The target was an archaeal Lrp/AsnC family transcriptional regulator, possibly a single domain of it.

Target sequence: MITAYFLCKARQGKLKIAANSLREHEELEDVNETLGNYDIICKGVFEDMDDLKTFIQNKLQITDGIKDTETLMVIG

Starting nanobody, numbered sequentially along the chain: QVQLVESGGGLVQAGGSLRLSCAASGFTGTILKSHWYRQAPGKEREWVAAIFYRSGKTHYADSVKGRFTISRDNAKNTVYLQMNSLKPEDTAVYYCNVKALTRDRYQIYYWGQGTQVTVSA

Predicted starting complex, target first:
Amino acid sequence: MITAYFLCKARQGKLKIAANSLREHEELEDVNETLGNYDIICKGVFEDMDDLKTFIQNKLQITDGIKDTETLMVIG
Amino acid sequence: QVQLVESGGGLVQAGGSLRLSCAASGFTGTILKSHWYRQAPGKEREWVAAIFYRSGKTHYADSVKGRFTISRDNAKNTVYLQMNSLKPEDTAVYYCNVKALTRDRYQIYYWGQGTQVTVSA
């Protein structure tokens, strides 16, 4: 099992849409809007690297209102 | 108010089977995933199984793989845990946990009250 945090930037004017769209993904937990360099932080748990990679490519990065993402894999 | 009610626990001999149910009532949102957890006396609660509602993917703790099966019935808002080949070490209170999305797009986590499973040697 792999735990990862995602730091997301929303497109201008799209923060609420981006956060709500991320909350629709069953893989994600604790989707929170933030103040700082990133607009949203969330967490997911994945079976393996292929599961994580598939989620990033097919769901996270194409989420409505999302401009950019950064993945932080938990190592401990 | 949303309530989760576990049922189907009881006393069973080793090698036996039980089917746990977790029924959700009063719910108006969308269930995204469900988990089963268990807690034996004097031990920390441990994760047992998960089901993701949209993909249909299931996941199991190593200690129960091949013996336990998680499933759901969307029409009844119910998640099940079929427990086969039960061992005394499976003795615990079993809890269901549901992650849901409300109509207002809030993520909410609900817990049931638990159901006792006792496996005698």
């Amino acid at each position: 099992m792999i735990t990862a945090y995602f730091l997301c930037k929303a497109r201008q004017g799209k923060l609420k849409i981006a956060a709500n769209s991320l909350r629709e993904h069953e893989e994600l937990e604790d989707v929170n809007e933030t103040l700082g360099n990133y607009d949203i932080i969330c967490k997911g748990v994945f079976e393996d690297m292929d599961d994580l990679k598939t989620f990033i490519q097919n769901k996270l990065q194409i989420t409505d209102g999302i401009k950019d993402t950064e993945t932080l894999m938990v190592i401990g | 108010q949303v309530q989760l009610v576990e049922s189907g626990g009881g006393l069973v001999q080793a090698g036996g089977s039980l089917r746990l149910s977790c029924a959700a009532s009063g719910f108006t949102g969308t269930i995204l995933k469900s988990h089963w957890y268990r807690q034996a006396p004097g031990k920390e609660r441990e994760w047992v199984a998960a089901i993701f509602y949209r993909s249909g993917k299931t996941h199991y703790a190593d200690s129960v793989k091949g013996r336990f099966t998680i499933s759901r019935d969307n029409a009844k808002n119910t998640v099940y845990l079929q427990m086969n080949s039960l061992k005394p070490e499976d003795t615990a209170v079993y809890y269901c946990n549901v992650k849901a999305l409300t109509r207002d797009r809030y993520q909410i986590y609900y817990w049931g009250q638990g159901t006792q499973v006792t496996v005698s040697a």

Every structure and binding outcome described here was computed, and none was measured.

Once Phe52→Arg, Arg54→Thr and Arg105→Ile were introduced into the nanobody, its predicted interaction with the target weakened. In CDR2, Phe52 had rested against the target's Glu26 and Glu27, and Arg54 had formed a salt bridge with Glu24. In CDR3, Arg105 had paired with that same glutamate. Losing both bridges may have been costly, but the variant could not be placed reliably and no single substitution could be blamed.

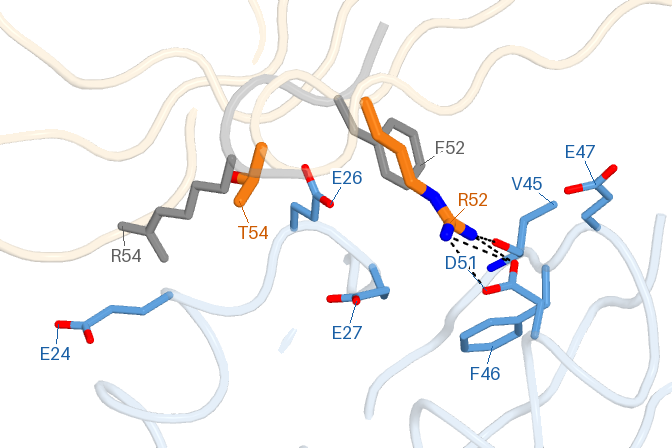
Phe52→Arg and Arg54→Thr near target Glu24, Glu26 and Glu27, with old side chains gray, new ones orange and target residues blue. In every panel, a dashed line is a polar contact in that particular model; some don't hold up in repeat predictions, and the text doesn't count them.

With Tyr53→Arg alone, the starting binder was predicted to bind less readily. Tyr53 had hydrogen-bonded to the target's Glu26 through its backbone. A positive charge might seem suited to such an acidic neighborhood, but the model found no dependable binding position, leaving the cause unclear.

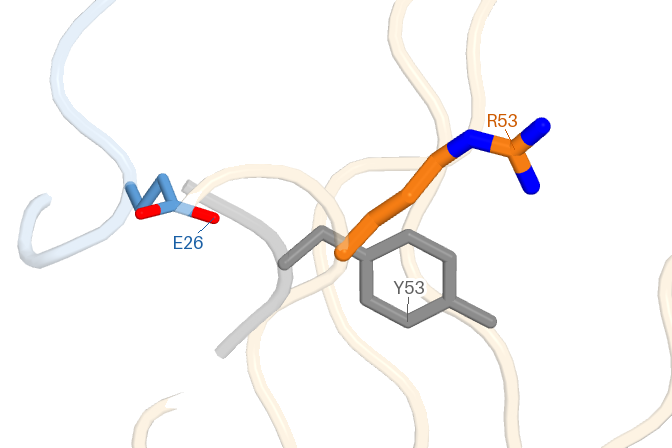
Tyr53→Arg beside target Glu26.

The Tyr53→Gly variant's predicted engagement with the target remained steady. Glycine kept the backbone hydrogen bond to Glu26 while a few contacts shifted elsewhere, suggesting that the tyrosine ring was dispensable. The starting design remained the running best.

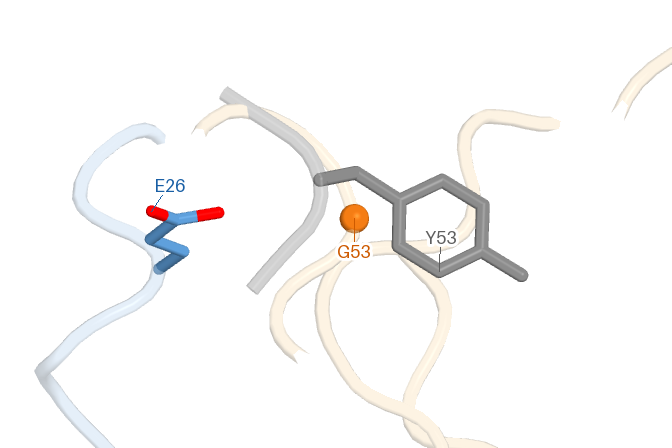
Tyr53→Gly beside target Glu26.

Against the running best, Gln107→Tyr in CDR3 was judged equivalent in predicted binding. Glutamine had hydrogen-bonded to the backbone of the target's Asp30 and Val31, whereas tyrosine bonded to that of Arg23. Both lay against Arg23 and Val31. The trade appeared even and was not kept.

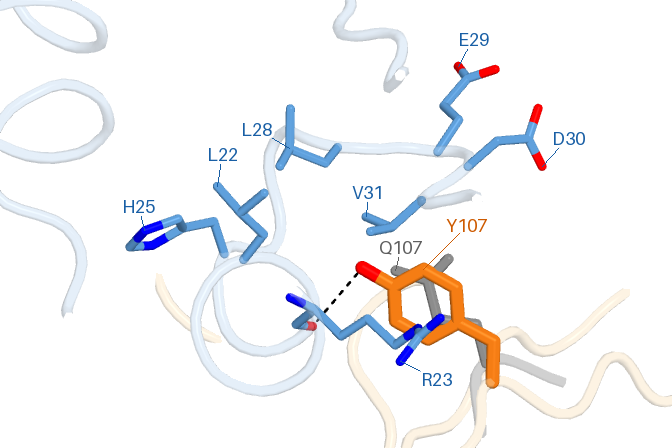
Gln107→Tyr among target Arg23, Asp30 and Val31.

Once Phe52→Ile was introduced, the modelled interaction weakened, and no trustworthy complex emerged. Isoleucine is hydrophobic too, but its branched shape may have been a poor replacement for a flat ring lying against the target's Glu26 and Glu27.

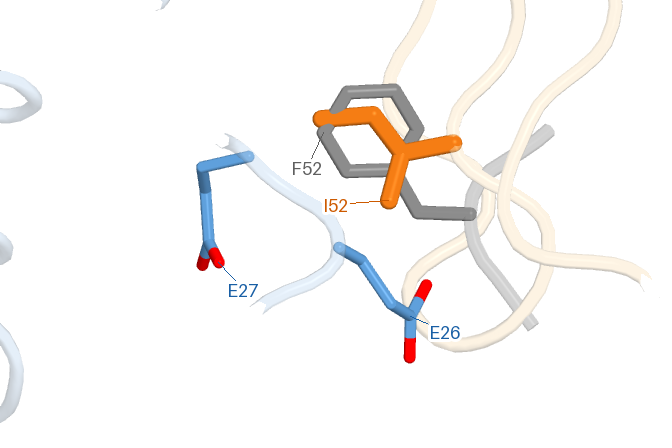
Phe52→Ile beside target Glu26 and Glu27.

Carrying Phe52→Trp, Leu101→Val and Tyr109→Thr, the binder was expected to bind as before. Tryptophan still lay against the target's Glu26, consistent with a preference for a ring there. In CDR3, valine only grazed Arg23 and Glu24, where leucine had packed, and threonine lost tyrosine's faint contact with Glu29 and Asp30. A new salt bridge from binder Lys99 to Glu29 may have compensated. The set was not carried forward.

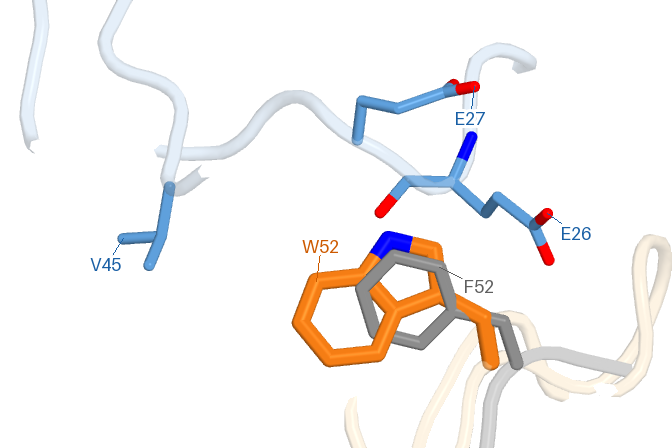
Phe52→Trp near target Glu26, Glu27 and Val45.

The Ser34→Thr variant's predicted engagement intensified, making it the running best. Neither residue at this CDR1 position touched the target consistently, so contacts did not explain the gain. Threonine's extra methyl group may have steadied the nanobody itself.

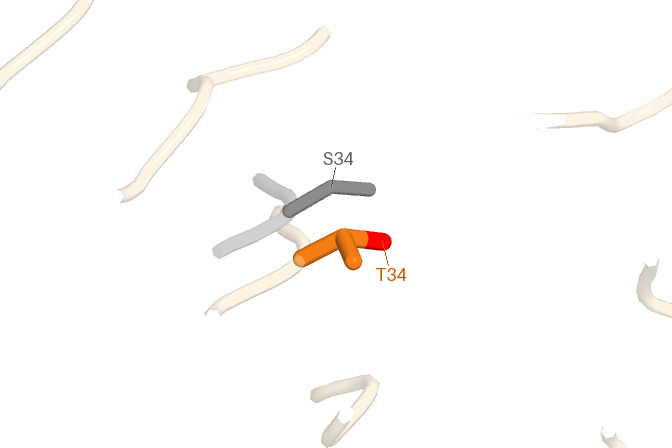
Ser34→Thr, with no target residue close enough to be drawn.

Compared with that design, Arg105→Tyr was predicted to bind better, and it was retained. Arginine had touched Asn20 and formed a salt bridge with Glu24 on a target helix. Tyrosine lay across Asn20, Arg23 and Glu24 and hydrogen-bonded to Glu24. A broad ring with a polar tip apparently suited this surface better than a positive charge close to the target's own Arg23.

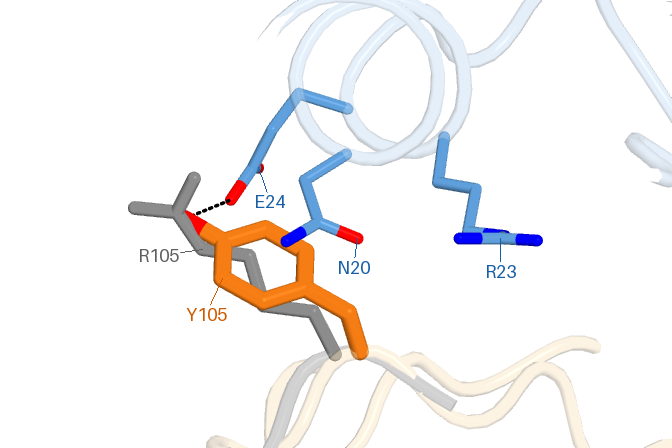
Arg105→Tyr against target Asn20, Arg23 and Glu24.

Once Ser55→Pro was introduced in CDR2, the predicted interaction weakened sharply, with no reliable placement of the binder. Serine had hydrogen-bonded to the target's Glu26 through both its backbone and its side chain. Proline has neither an amide hydrogen nor a hydroxyl, so it presumably forfeited both bonds.

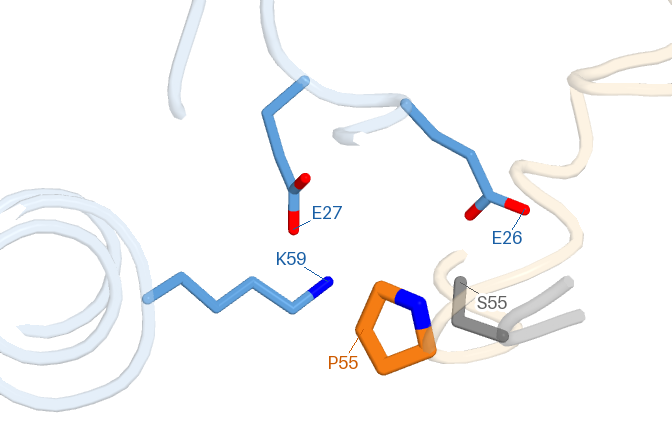
Ser55→Pro near target Glu26, Glu27 and Lys59.

With Gln107→Tyr, now alongside Thr34 and Tyr105, the binder was predicted to bind more readily and became the running best. Tyrosine gave up glutamine's bonds to the backbone of the target's Asp30 and Val31 and settled against Arg23, Glu29 and Asp30. Elsewhere, binder His59 reached the target's Met1, and binder Lys99 bonded to the Glu29 backbone. The same substitution had been neutral earlier, so its value seemed to depend on the surrounding residues.

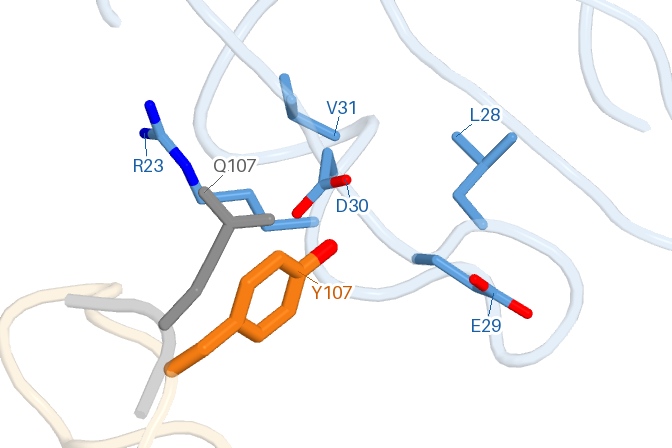
Gln107→Tyr beside target Arg23, Glu29 and Asp30.

The variant combining Ser55→Asn, Lys57→Arg and Tyr105→Arg showed a steep fall in predicted engagement and no credible bound arrangement. It replaced the serine holding the target's Glu26, altered the CDR2 lysine paired with Asp51, and undid the favorable tyrosine at Glu24. Their separate effects could not be untangled.

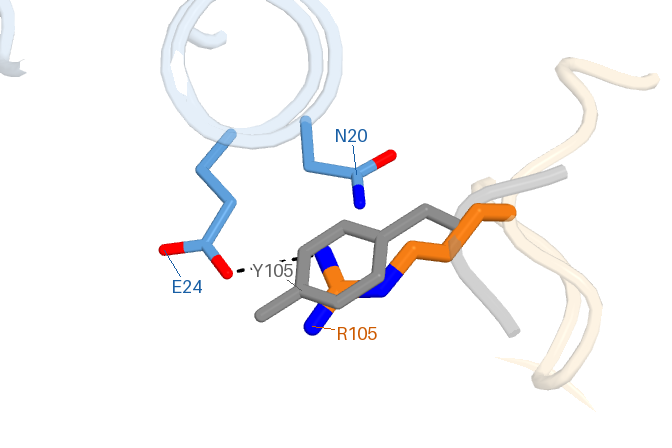
Tyr105→Arg near target Asn20 and Glu24.

Set against the running best, a design with Arg54→Phe, Ser55→His and Lys99→Leu was judged far worse in predicted binding. Arg54 and Ser55 had hydrogen-bonded around the target's Glu24 and Glu26, and Lys99 in CDR3 to the backbone of Leu28 and Glu29. Disturbing so many polar links at once plausibly explained why no convincing complex was found.

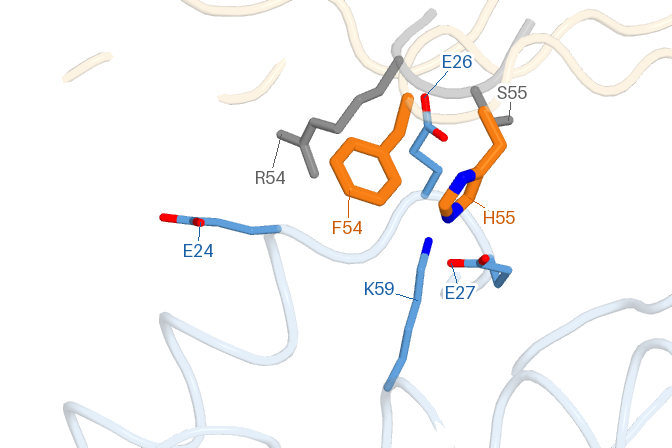
Arg54→Phe and Ser55→His, laid onto the earlier design's pose, near target Glu24, Glu26 and Glu27.

Once Lys33→Arg, Tyr53→Gly and Lys99→Phe were introduced, the modelled interaction strengthened, and all three were kept. In CDR1, Lys33 had bonded only to the backbone of the target's Glu26. Arginine, with more hydrogen-bond donors, reached the backbone of Glu26, Glu27 and Leu28 and formed a salt bridge with Glu29. Phe99 packed against Glu29 in place of lysine's backbone bonds, while Gly53 preserved the bond to Glu26. Glycine alone had been neutral earlier, which pointed toward the other two substitutions without separating them.

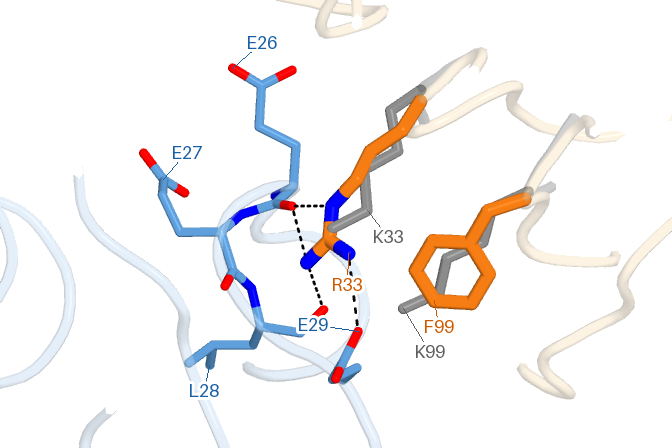
Lys33→Arg and Lys99→Phe along target residues Glu26 to Glu29.

With Tyr107→Asp, the binder was predicted to bind far less readily. Tyrosine had covered the target's Arg23, Glu29 and Val31, but aspartate merely brushed Arg23, Asp30 and Val31. It was probably too short to fill the site, and its negative charge may have been repelled by Glu29 and Asp30.

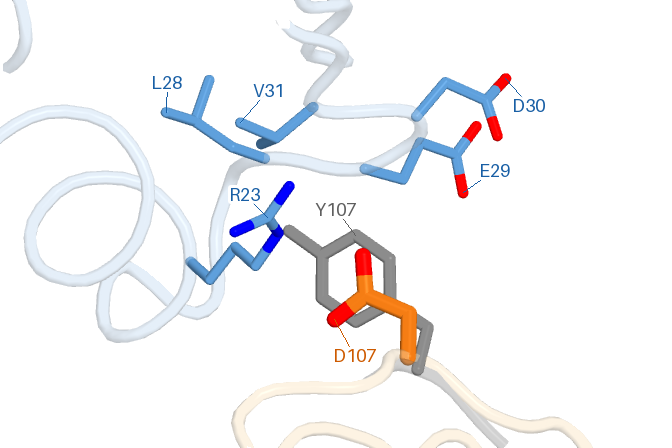
Tyr107→Asp near target Arg23, Glu29, Asp30 and Val31.

The Tyr107→His variant's predicted engagement intensified, and it became the running best. Histidine stayed against the target's Arg23 and gained a hydrogen bond to its backbone, though packing on Glu29 and Val31 was lost. A compact polar ring may have fitted better, but the contacts only partly explained the gain.

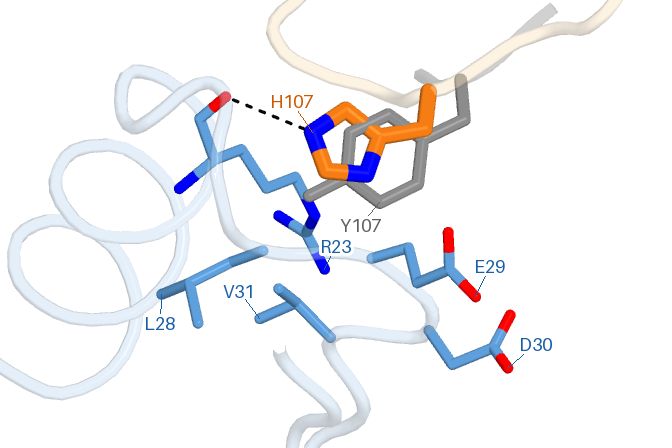
Tyr107→His near target Arg23, Glu29 and Val31.

In the comparison with that design, Leu101→Gly came out far worse in predicted binding. Leucine had packed against the target's Arg23 and Glu24, whose long side chains offer nonpolar surface beneath their charges. Glycine made no lasting contact, and binder Tyr105 lost its bond to Glu24. Since valine had been tolerated in an earlier combination, removing the side chain entirely may have left a gap or loosened CDR3.

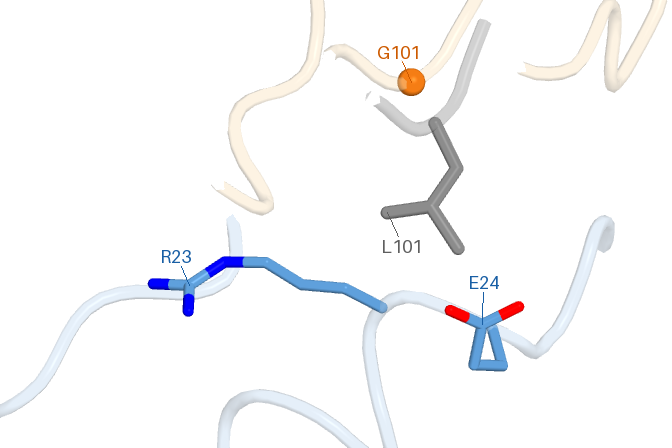
Leu101→Gly beside target Arg23 and Glu24.

Once Arg33→Lys, Arg54→Thr and His107→Gln were introduced, the predicted interaction weakened greatly. Lys33 kept the salt bridge with the target's Glu29 but lost the bond to the Glu27 backbone. Thr54 retained only its backbone bond to Glu26, giving up arginine's salt bridge and hydrogen bond with Glu24. Gln107 bonded to the backbone of Asp30 and Val31 instead of Arg23. Any of these changes could have contributed.

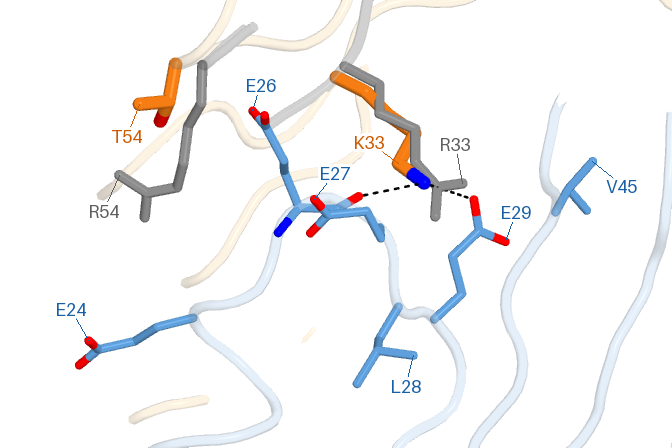
Arg33→Lys and Arg54→Thr near target Glu24, Glu26, Glu27 and Glu29.

With Arg33→Pro, the binder was expected to bind much less readily and could not be positioned with confidence. Proline could replace neither arginine's bonds to the backbone of the target's Glu26 and Glu27 nor its salt bridge with Glu29. It may also have distorted CDR1.

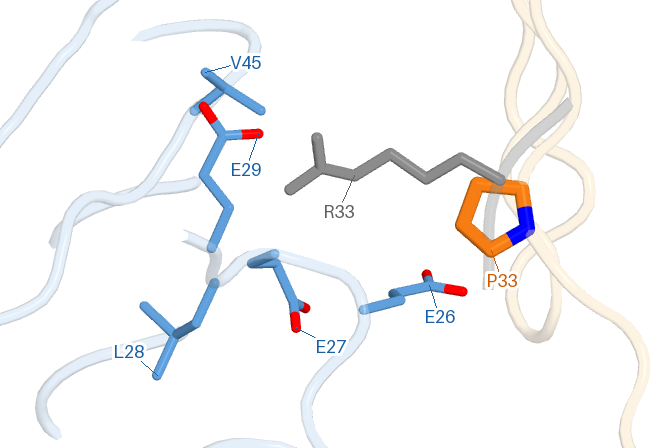
Arg33→Pro, laid onto the earlier design's pose, near target Glu26, Glu27 and Glu29.

The Ser55→Lys variant's predicted engagement faded. Both of serine's hydrogen bonds to the target's Glu26 disappeared, and lysine found no stable contact despite its complementary charge. Together with the proline result, this suggested that the site favored a small hydrogen-bond donor in just the right place.

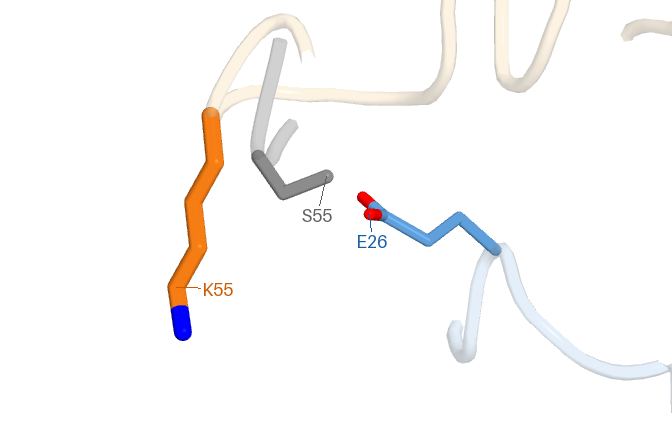
Ser55→Lys beside target Glu26.

The best design overall was therefore the one that introduced His107. It differed from the start by Lys33→Arg, Ser34→Thr, Tyr53→Gly, Lys99→Phe, Arg105→Tyr and Gln107→His, and was predicted to bind far better, with a confidently modelled interface.

Final sequence: QVQLVESGGGLVQAGGSLRLSCAASGFTGTILRTHWYRQAPGKEREWVAAIFGRSGKTHYADSVKGRFTISRDNAKNTVYLQMNSLKPEDTAVYYCNVFALTRDYYHIYYWGQGTQVTVSA

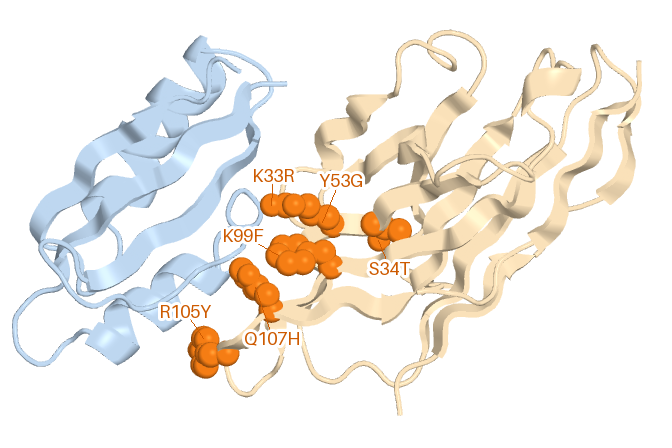
The whole final complex, with the target pale blue, the binder pale orange and side chains that differ from the start as orange spheres.

The predictions favored a binder that gripped the target's acidic loop from Glu26 to Glu29 and covered the neighboring helix. Around Glu26, that meant an aromatic ring at binder position 52, packing from Leu32, backbone hydrogen bonds from positions 53 to 55, and a small serine at 55. Position 53 needed no side chain. Arg33 and Phe99, adopted together, held the loop's backbone and Glu29. On the helix, the preferred residues were leucine at 101 against Arg23 and Glu24, tyrosine at 105 across Asn20 and Glu24, and histidine at 107 against Arg23. Threonine was favored at 34 without touching the target. The salt bridges from binder Arg54 to Glu24 and Lys57 to Asp51 stayed in the best design, though neither was tested alone.

The predictions argued against proline at 33 or 55, isoleucine at 52, glycine at 101 and aspartate at 107. They also discouraged adding positive charge simply because the site is acidic: arginine at 53 and lysine at 55 both lowered predicted binding, and tyrosine outperformed arginine at 105.